A binder for this site on NAD(P)H-quinone oxidoreductase subunit J, from Nitrososphaerota, faces a surface of mixed chemistry. Isoleucines share the target's strands with charged and polar residues, and the adjoining loops are rich in tyrosine. The problem is to cover the hydrophobic parts without leaving buried polar groups short of partners.

The starting design was a 71-residue helical minibinder, and each round tested one or more changes against the baseline, meaning the best design up to that point. All structures and binding effects described here were predicted by computation, and none was measured.

Target sequence: MEKAIANVNKENHVELKEDSNYPLSSELLSSLANNFGDKVGIVYKKEFRSKIMVKPENLVEVALFLRNHHGFDHAESASGTDYPADNEIELNYHLGSYSNTDYYPYIVILSTRVNRDDPKSNSLINIFPSVEYHERETYEMLGVYFLGHPRNERFILPEDWADIPPLRKDFRIKGR

Starting binder sequence: SGEPVFSQQELAEIFDRNNQILAQVRKRGGEGVEEFILEAQIKMRRLVFKAHQGSREAAEEIFELLEELEQ

The two are predicted to dock like this:
């Protein structure tokens, strides 16, 4: 267990100055702003982490950009958080780099919010294979359906049958 | 001397081990577990960065952290 995280130094006031200019965060966030403008919202920035928020329709594009242009080629984890007051579920992908040593000390938290009543998001499995298990767990625990994830078969919505050839809209219910 | 302590393959193995351990920590759950996981991920990456700059002390701390997280 990481006790050092819970044991804040006697220099706590120095740590509270997280508004300081952080070169890695500034460079990355400027690149995102230049390429995506208002599609990327900055939730916070710190010396070795930034959290950004995107709409679900922009998630794949921004994830690809982070991987291809900045070397964020690995998802450390992915999780969901329930926000009933907002009627939303927030998905958080912790992205890091194996290939870009400039960003070794850095995590980008790529976040999106989906409607709690119809929670769907595009799976990032084809960008970050490591999310396969994490997305499956989020689906099982929070009910978020990940479009394109191979292990969603257990809870496929009826309209997903549209991808089946001419019999794809079989209205003859087989009792189960 | 400033040369990286670990190869790229060794770093990938370190990150993979860290994330496997933290996945088990997440399964155990508890209040604040997501914040703990993030802080552990950041600490590991900062140690790796120092080891990349040649710090053998940071390289030793990486393995100490991995052992602590497995507790």
């Amino acid at each position: 267990m990481e006790k050092a995280i819970a044991n804040v130094n006697k220099e706590n006031h120095v740590e509270l100055k997280e508004d300081s200019n952080y070169p890695l965060s500034s460079e990355l966030l400027s690149s995102l702003a230049n390429n995506f403008g208002d599609k990327v919202g900055i939730v916070y920035k710190k010396e070795f982490r930034s959290k950004i928020m995107v709409k679900p329709e922009n998630l794949v594009e921004v994830a690809l950009f982070l991987r291809n242009h900045h070397g964020f080629d690995h998802a450390e984890s992915a999780s969901g958080t329930d926000y009933p007051a907002d009627n939303e579920i927030e998905l958080n992908y912790h992205l890091g780099s194996y290939s870009n040593t400039d960003y070794y000390p850095y995590i980008v938290i790529l976040s999106t919010r989906v409607n709690r009543d119809d929670p769907k998001s595009n799976s990032l499995i084809n960008i970050f294979p490591s999310v396969e298990y994490h997305e499956r767990e989020t689906y099982e625990m929070l009910g978020v359906y990940f479009l394109g994830h191979p292990r969603n078969e257990r809870f496929i919505l009826p309209e997903d049958w549209a991808d089946i050839p001419p019999l794809r809209k079989d209205f003859r219910i087989k009792g189960r | 001397s400033g040369e990286p302590v670990f190869s790229q393959q060794e770093l990938a193995e370190i990150f993979d081990r860290n994330n496997q351990i933290l996945a088990q920590v997440r399964k155990r759950g508890g209040e604040g577990v997501e914040e703990f996981i993030l802080e552990a991920q950041i600490k590991m990456r900062r140690l790796v960065f120092k080891a990349h700059q040649g710090s053998r002390e940071a390289a030793e701390e990486i393995f100490e952290l991995l052992e602590e997280l497995e507790q």

## Round 1: L38A

L38A underperformed the baseline in silico by a wide margin. Leu38, on the binder's second helix, had rested against the target's His94, Ile107 and Ile109. With alanine there, the binder could not be placed reliably, so there were no new contacts to interpret. A single methyl group was probably too short to cover this largely hydrophobic patch. Leu38 was kept.

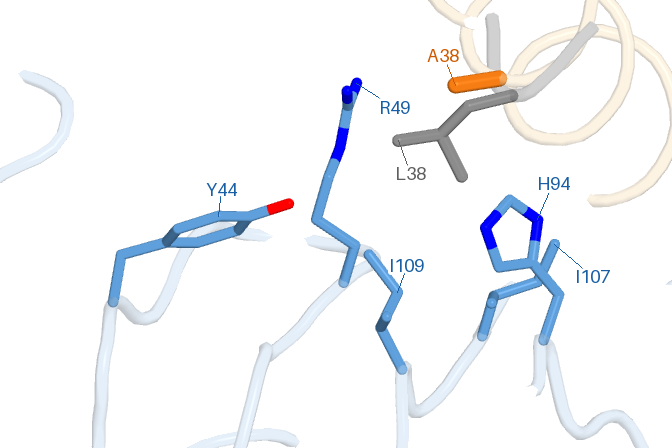
L38A overlaid on the earlier pose, with the old side chain in gray, the new one in orange, and target residues including His94, Ile107 and Ile109 in blue. Throughout, dashed lines are the polar contacts of just the one model drawn; the text follows the consensus of the predictions, so the two can differ.

## Round 2: R45L

With R45L, the design fell far short of the baseline in silico. Arg45, on the second helix, had formed a salt bridge with the target's Glu76 and hydrogen bonds to the target backbone at Ser97 and Tyr104, while lying against Gly96, Tyr104, Pro105 and Ile107. The leucine variant gave no trustworthy model of the complex. Leucine offers hydrocarbon surface but lacks arginine's reach, charge and side-chain hydrogen bond donors, which likely accounted for the drop. The change was discarded.

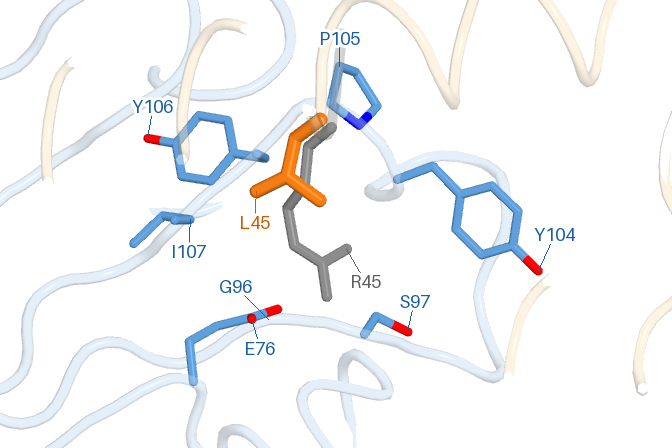
R45L overlaid on the earlier pose, among the target's Glu76, Ser97, Tyr104 and Ile107.

## Round 3: R46L

R46L performed on a par with the baseline in silico. On the second helix, Arg46 had leaned on the target's Phe48. Leucine kept that contact and also reached the target's Leu16, and elsewhere the binder's Val25 met the target's Met1. The positive charge therefore seemed dispensable here, although the added hydrophobic contacts brought no evident benefit. The baseline retained Arg46.

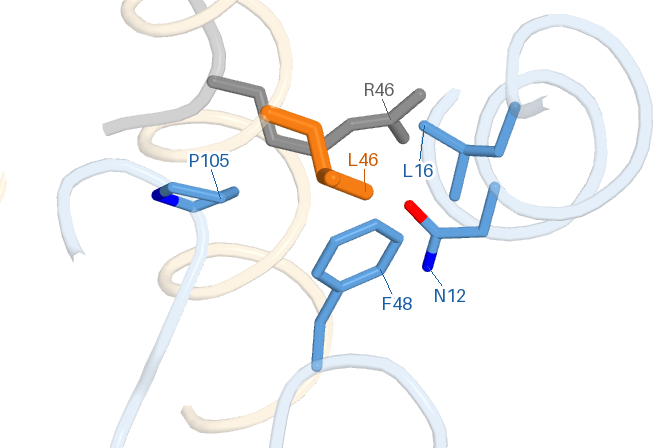
R46L beside the target's Asn12, Leu16, Phe48 and Pro105.

## Round 4: V48Y

The V48Y variant underperformed in silico. Val48, on the second helix, had only grazed the target's Tyr104, and the much larger tyrosine did no more. Meanwhile, the binder's Asn19 lost its hydrogen bond to the target's Glu76. The ring may have shifted the fit without contributing useful contact of its own, and it was not carried forward.

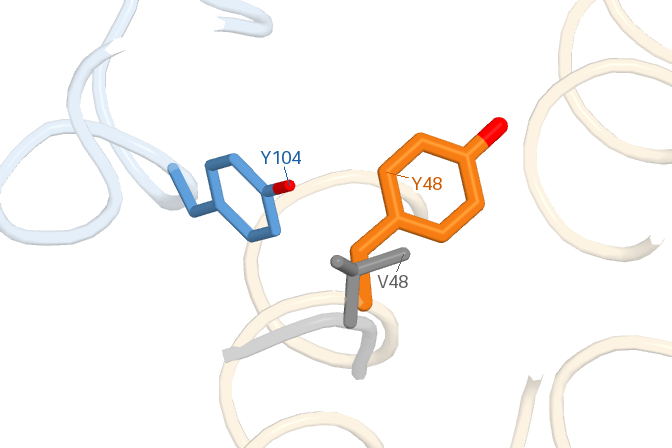
V48Y next to the target's Tyr104.

## Round 5: D16N

D16N made little difference in silico. Asp16, on the first helix, had been in marginal contact with the target's Tyr98, and asparagine found no consistent partner. Removing the charge from such a loosely engaged residue apparently cost little and gained little. Asp16 stayed.

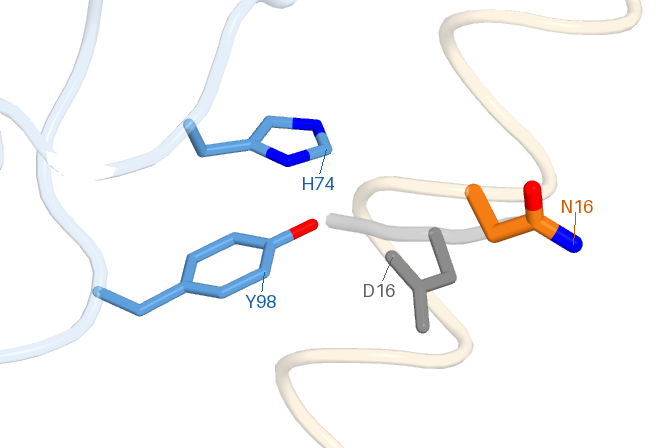
D16N with the target's His74 and Tyr98.

## Round 6: L38Q+E39N

Together, L38Q+E39N heavily underperformed the baseline in silico. Of these neighbors on the second helix, Leu38 had covered the target's His94, Ile107 and Ile109, and Glu39 had formed a salt bridge with the target's Arg49. No dependable binding arrangement emerged for the variant.

Glutamine would bring a polar amide to the isoleucines, and asparagine would remove the charge that complemented the target's arginine. Round 1 suggested that losing Leu38 could have been enough, but the two effects were not separated. Both changes were dropped.

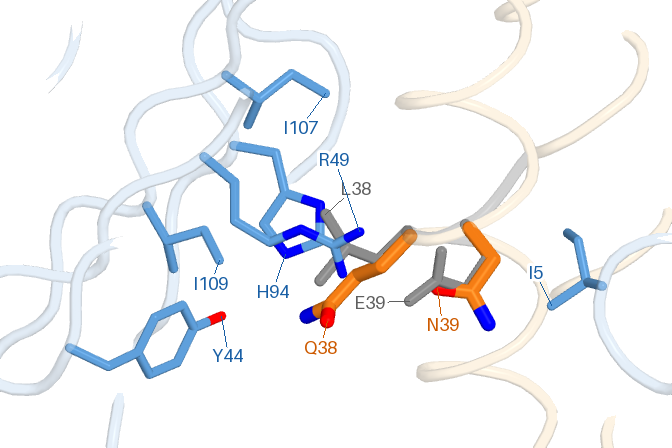
L38Q+E39N overlaid on the earlier pose, facing the target's Arg49, His94, Ile107 and Ile109.

## Round 7: I42L+H52Y

The pair I42L+H52Y outperformed the baseline in silico. Both positions lay on the second helix, and both kept their partners. Leu42 sat against the target's Arg49 and Ile107, as isoleucine had, and Tyr52 took over histidine's contacts with the target's Thr101 and Tyr104. The binder's Arg46 lost its contact with the target's Phe48.

Since no partner was added, a better fit to the existing ones was a plausible explanation. Leucine branches farther from the backbone than isoleucine, and tyrosine presents a larger ring than histidine. Neither change could be credited alone, and both entered the new baseline.

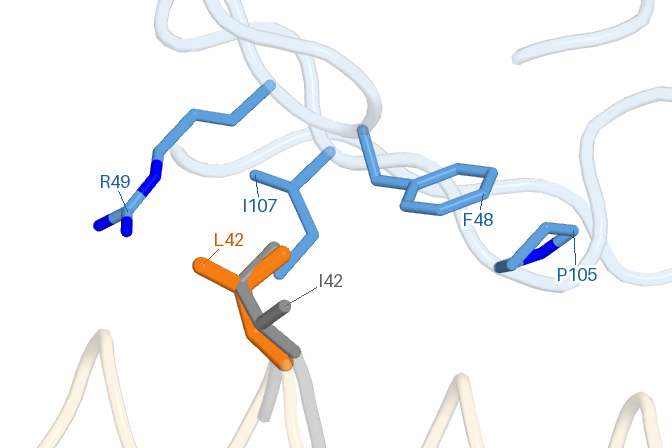
I42L among the target's Phe48, Arg49, Pro105 and Ile107.

## Round 8: N19S+L42T

In silico, N19S+L42T underperformed the updated baseline by a large margin. Asn19, on the first helix, had rested against the target's Glu76 and hydrogen bonded to it, whereas the shorter serine hardly reached it. The binder's Thr42 made a hydrogen bond to the target's Arg49 but gave up leucine's packing against that residue and Ile107.

Elsewhere, the binder's Asp16 and Lys27 lost hydrogen bonds to the target's Tyr98 and Tyr133, respectively, while its Arg46 returned to the target's Phe48. The new contacts apparently could not offset the shortening of two interface side chains, though each change's share was unknown. Neither was kept.

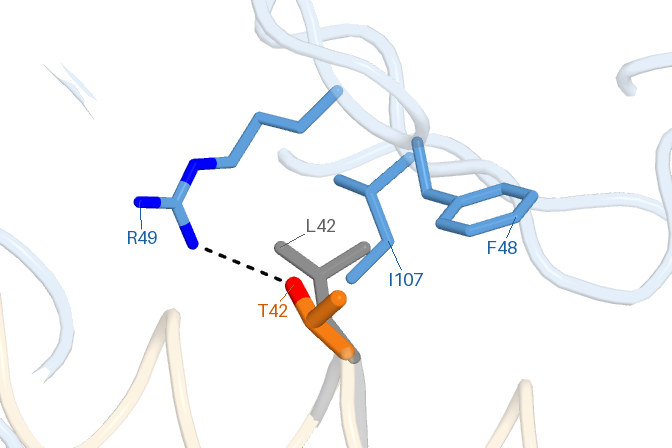
L42T with the target's Phe48, Arg49 and Ile107, the earlier binder overlaid on the new pose.

## Round 9: F15L

With F15L, the design outperformed the baseline in silico. Phe15, on the first helix, had lain against the target's Tyr98, and leucine preserved the contact. The binder's Asp16 now also settled against that tyrosine, while its Leu11 drew back from the target's Tyr104. An aromatic ring seemed unnecessary at position 15, and the smaller side chain may have let the helix sit more snugly against the target loop. Leu15 was carried forward.

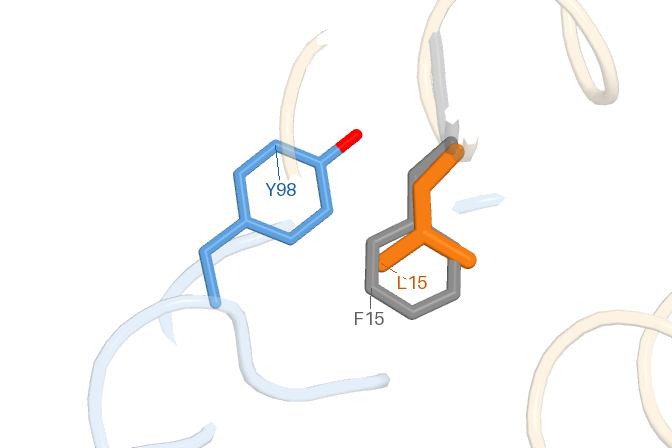
F15L beside the target's Tyr98, the earlier binder overlaid on the new pose.

## Round 10: L11F

L11F outperformed the baseline in silico. At this first-helix position, leucine and phenylalanine alike only brushed the target's Tyr104, so the direct contacts did not explain the result. Nearby, the binder's Gln8 gained contact with the target's Thr101, and a hydrogen bond involving the backbone formed between the binder's Asp16 and the target's Tyr98. The ring may have acted indirectly by adjusting how the helix was seated. Phe11 joined the baseline.

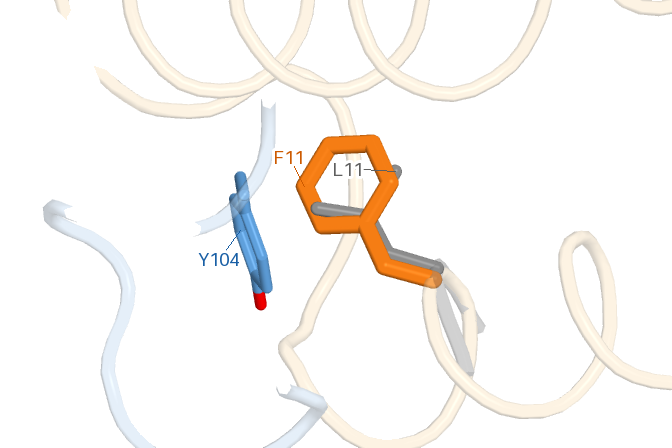
L11F near the target's Tyr104.

## Round 11: F49Y

F49Y came out about level with the baseline in silico. On the second helix, either ring lay against the target's Tyr104 and Pro105, and the added hydroxyl gained no hydrogen bond to the target. The binder's Gln8 lost contact with the target's Thr101 at no apparent cost. The ring common to both residues probably did the work here, and Phe49 was retained.

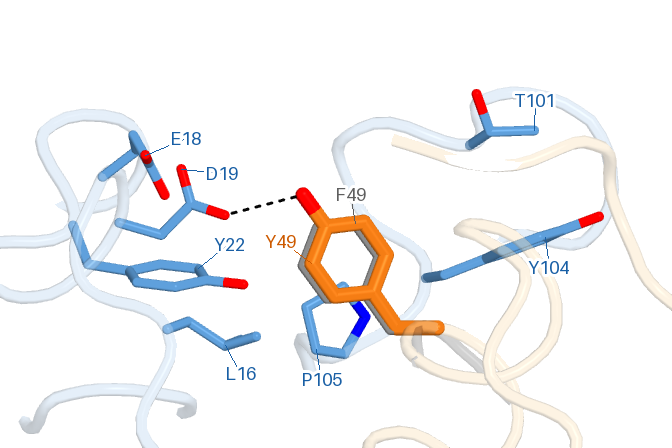
F49Y with surrounding target residues, including Tyr22, Thr101, Tyr104 and Pro105.

## Round 12: E39R+Y52A

The combination E39R+Y52A underperformed in silico. In the baseline, the binder's Glu39 had paired with the target's Arg49 and hydrogen bonded to the target's Asn12. Arginine lost these interactions and lay against the target's Val8 instead. Farther along the second helix, Ala52 still touched the target's Tyr104 but lost the packing and hydrogen bond that tyrosine had made with the target's Thr101.

The effects spread to other binder residues: Gln8 moved from the target's Thr101 to the backbone of Tyr98, Leu38 gained contact with the target's Arg49, and Glu34 lost a hydrogen bond to the target's Ser79. Reversing a charge next to an arginine and removing a ring were both plausible costs, and this round could not distinguish them. The baseline stood.

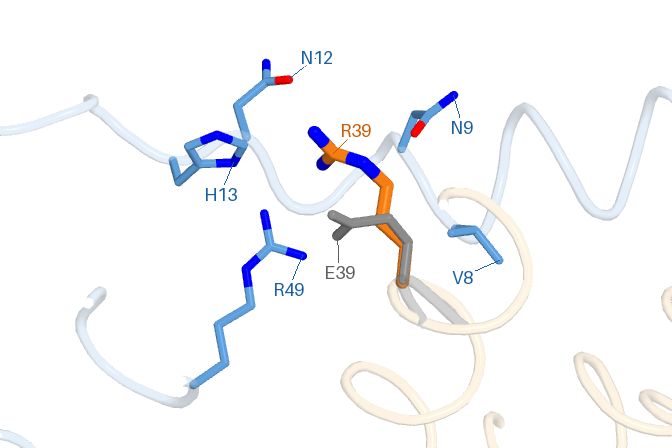
E39R near the target's Val8, Asn12 and Arg49.

## Round 13: K50R

K50R left performance essentially unchanged in silico. Lys50, on the second helix, had formed a salt bridge with the target's Glu15 and touched the adjacent Leu16. Arginine carried the same charge but held no lasting contact. That salt bridge thus appeared to contribute little, as often happens when water can compete for the charges. Lys50 remained.

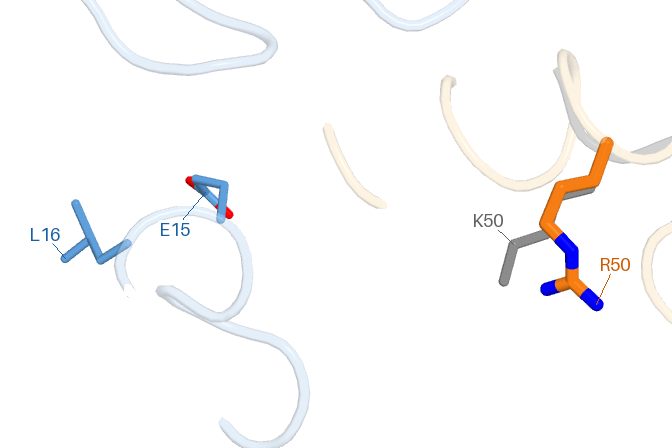
K50R alongside the target's Glu15 and Leu16.

## Round 14: Q71I

The Q71I variant roughly matched the baseline in silico. The binder's last residue, in a loop, only skimmed the target's Met1, whether it was glutamine or isoleucine. A hydrophobic side chain presumably had too little surface to bury there, and the change was not adopted.

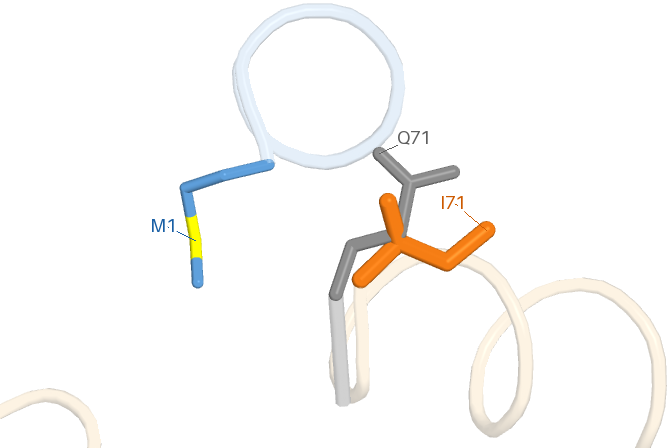
Q71I near the target's Met1.

## Round 15: A12G

A12G neither outperformed nor underperformed appreciably in silico. The methyl group of Ala12, on the first helix, had supported a contact with the target's Tyr98 that glycine mostly lost. The binder's Gln8 gained a hydrogen bond to the backbone of that tyrosine, and its Phe36 lost contact with the target's Ala4. These shifts may have been minor or may have cancelled out. Ala12 was kept.

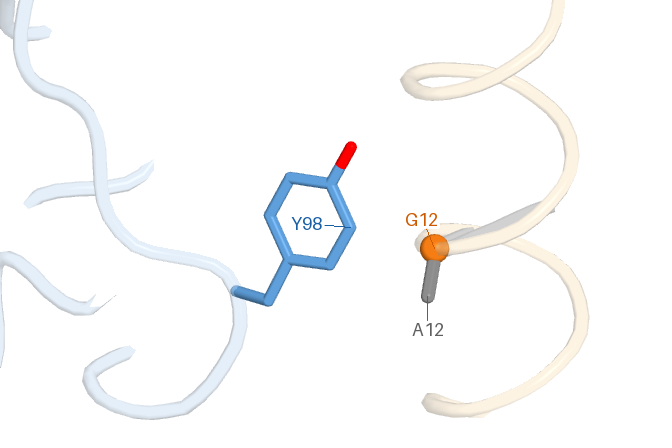
A12G beside the target's Tyr98.

## Round 16: R26E+R45F

R26E+R45F underperformed the baseline severely in silico. Arg26, on the first helix, had hydrogen bonded to the target's His134. The binder's Arg45 had still linked the target's Glu76 with the backbone of Ser97 and Tyr104. The variant's position on the target was too uncertain for contacts to be assigned.

Like leucine in round 2, phenylalanine could not supply the polar interactions of Arg45, which made that change a likely cause. The charge reversal at position 26 was never tested alone and could also have contributed. Both changes were rejected.

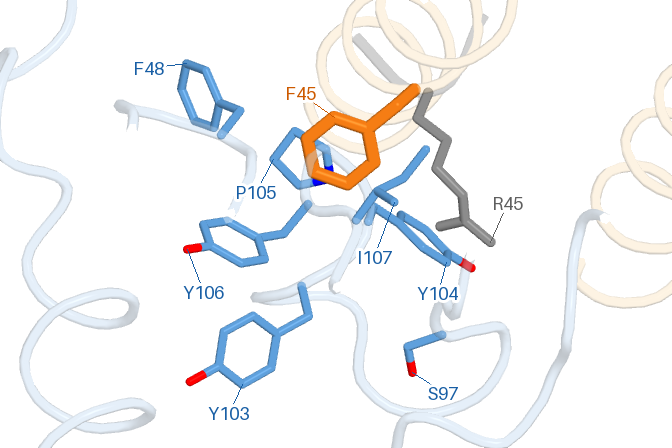
R45F overlaid on the earlier pose, among the target's Ser97, Tyr104, Pro105 and Ile107.

## The resulting design

The best design overall was the baseline established in round 10, carrying L11F+F15L+I42L+H52Y. It far outperformed the starting design in silico, and its interface was predicted with confidence.

Final binder sequence: SGEPVFSQQEFAEILDRNNQILAQVRKRGGEGVEEFILEAQLKMRRLVFKAYQGSREAAEEIFELLEELEQ

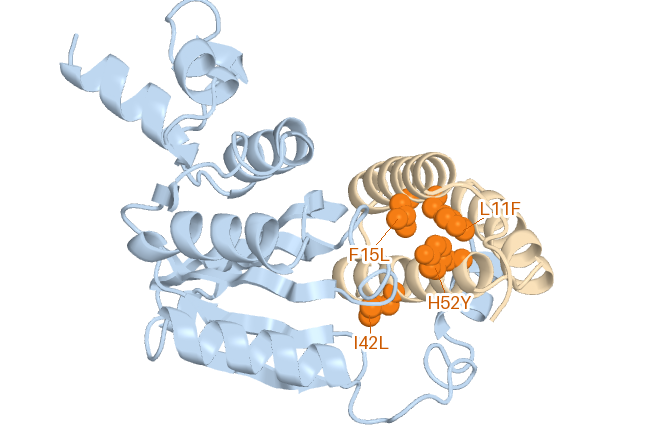
The whole final complex, with the target in pale blue, the binder in pale orange, and the side chains of L11F+F15L+I42L+H52Y as orange spheres.

## What the predictions favored

The predictions favored an interface anchored by the binder's second helix. At position 38, leucine covered the target's His94, Ile107 and Ile109. At position 45, arginine satisfied both the target's Glu76 and the nearby loop backbone. Single changes supported both choices. Evidence from paired changes also pointed to leucine at 42 against the target's Ile107, glutamate at 39 opposite its Arg49, asparagine at 19 reaching its Glu76, and tyrosine at 52 over its Thr101 and Tyr104.

Around the target's tyrosine-rich loop, the models preferred leucine to phenylalanine at binder position 15 and the reverse at 11, and they accepted phenylalanine or tyrosine at 49. Binder positions 12, 16, 46, 50 and 71 each tolerated the one substitute tried. The predictions argued against truncating Leu38, replacing Arg45 with a hydrophobic residue, or enlarging Val48 to tyrosine, and, less directly, against polar side chains at 38 and 42 or a positive charge at 39.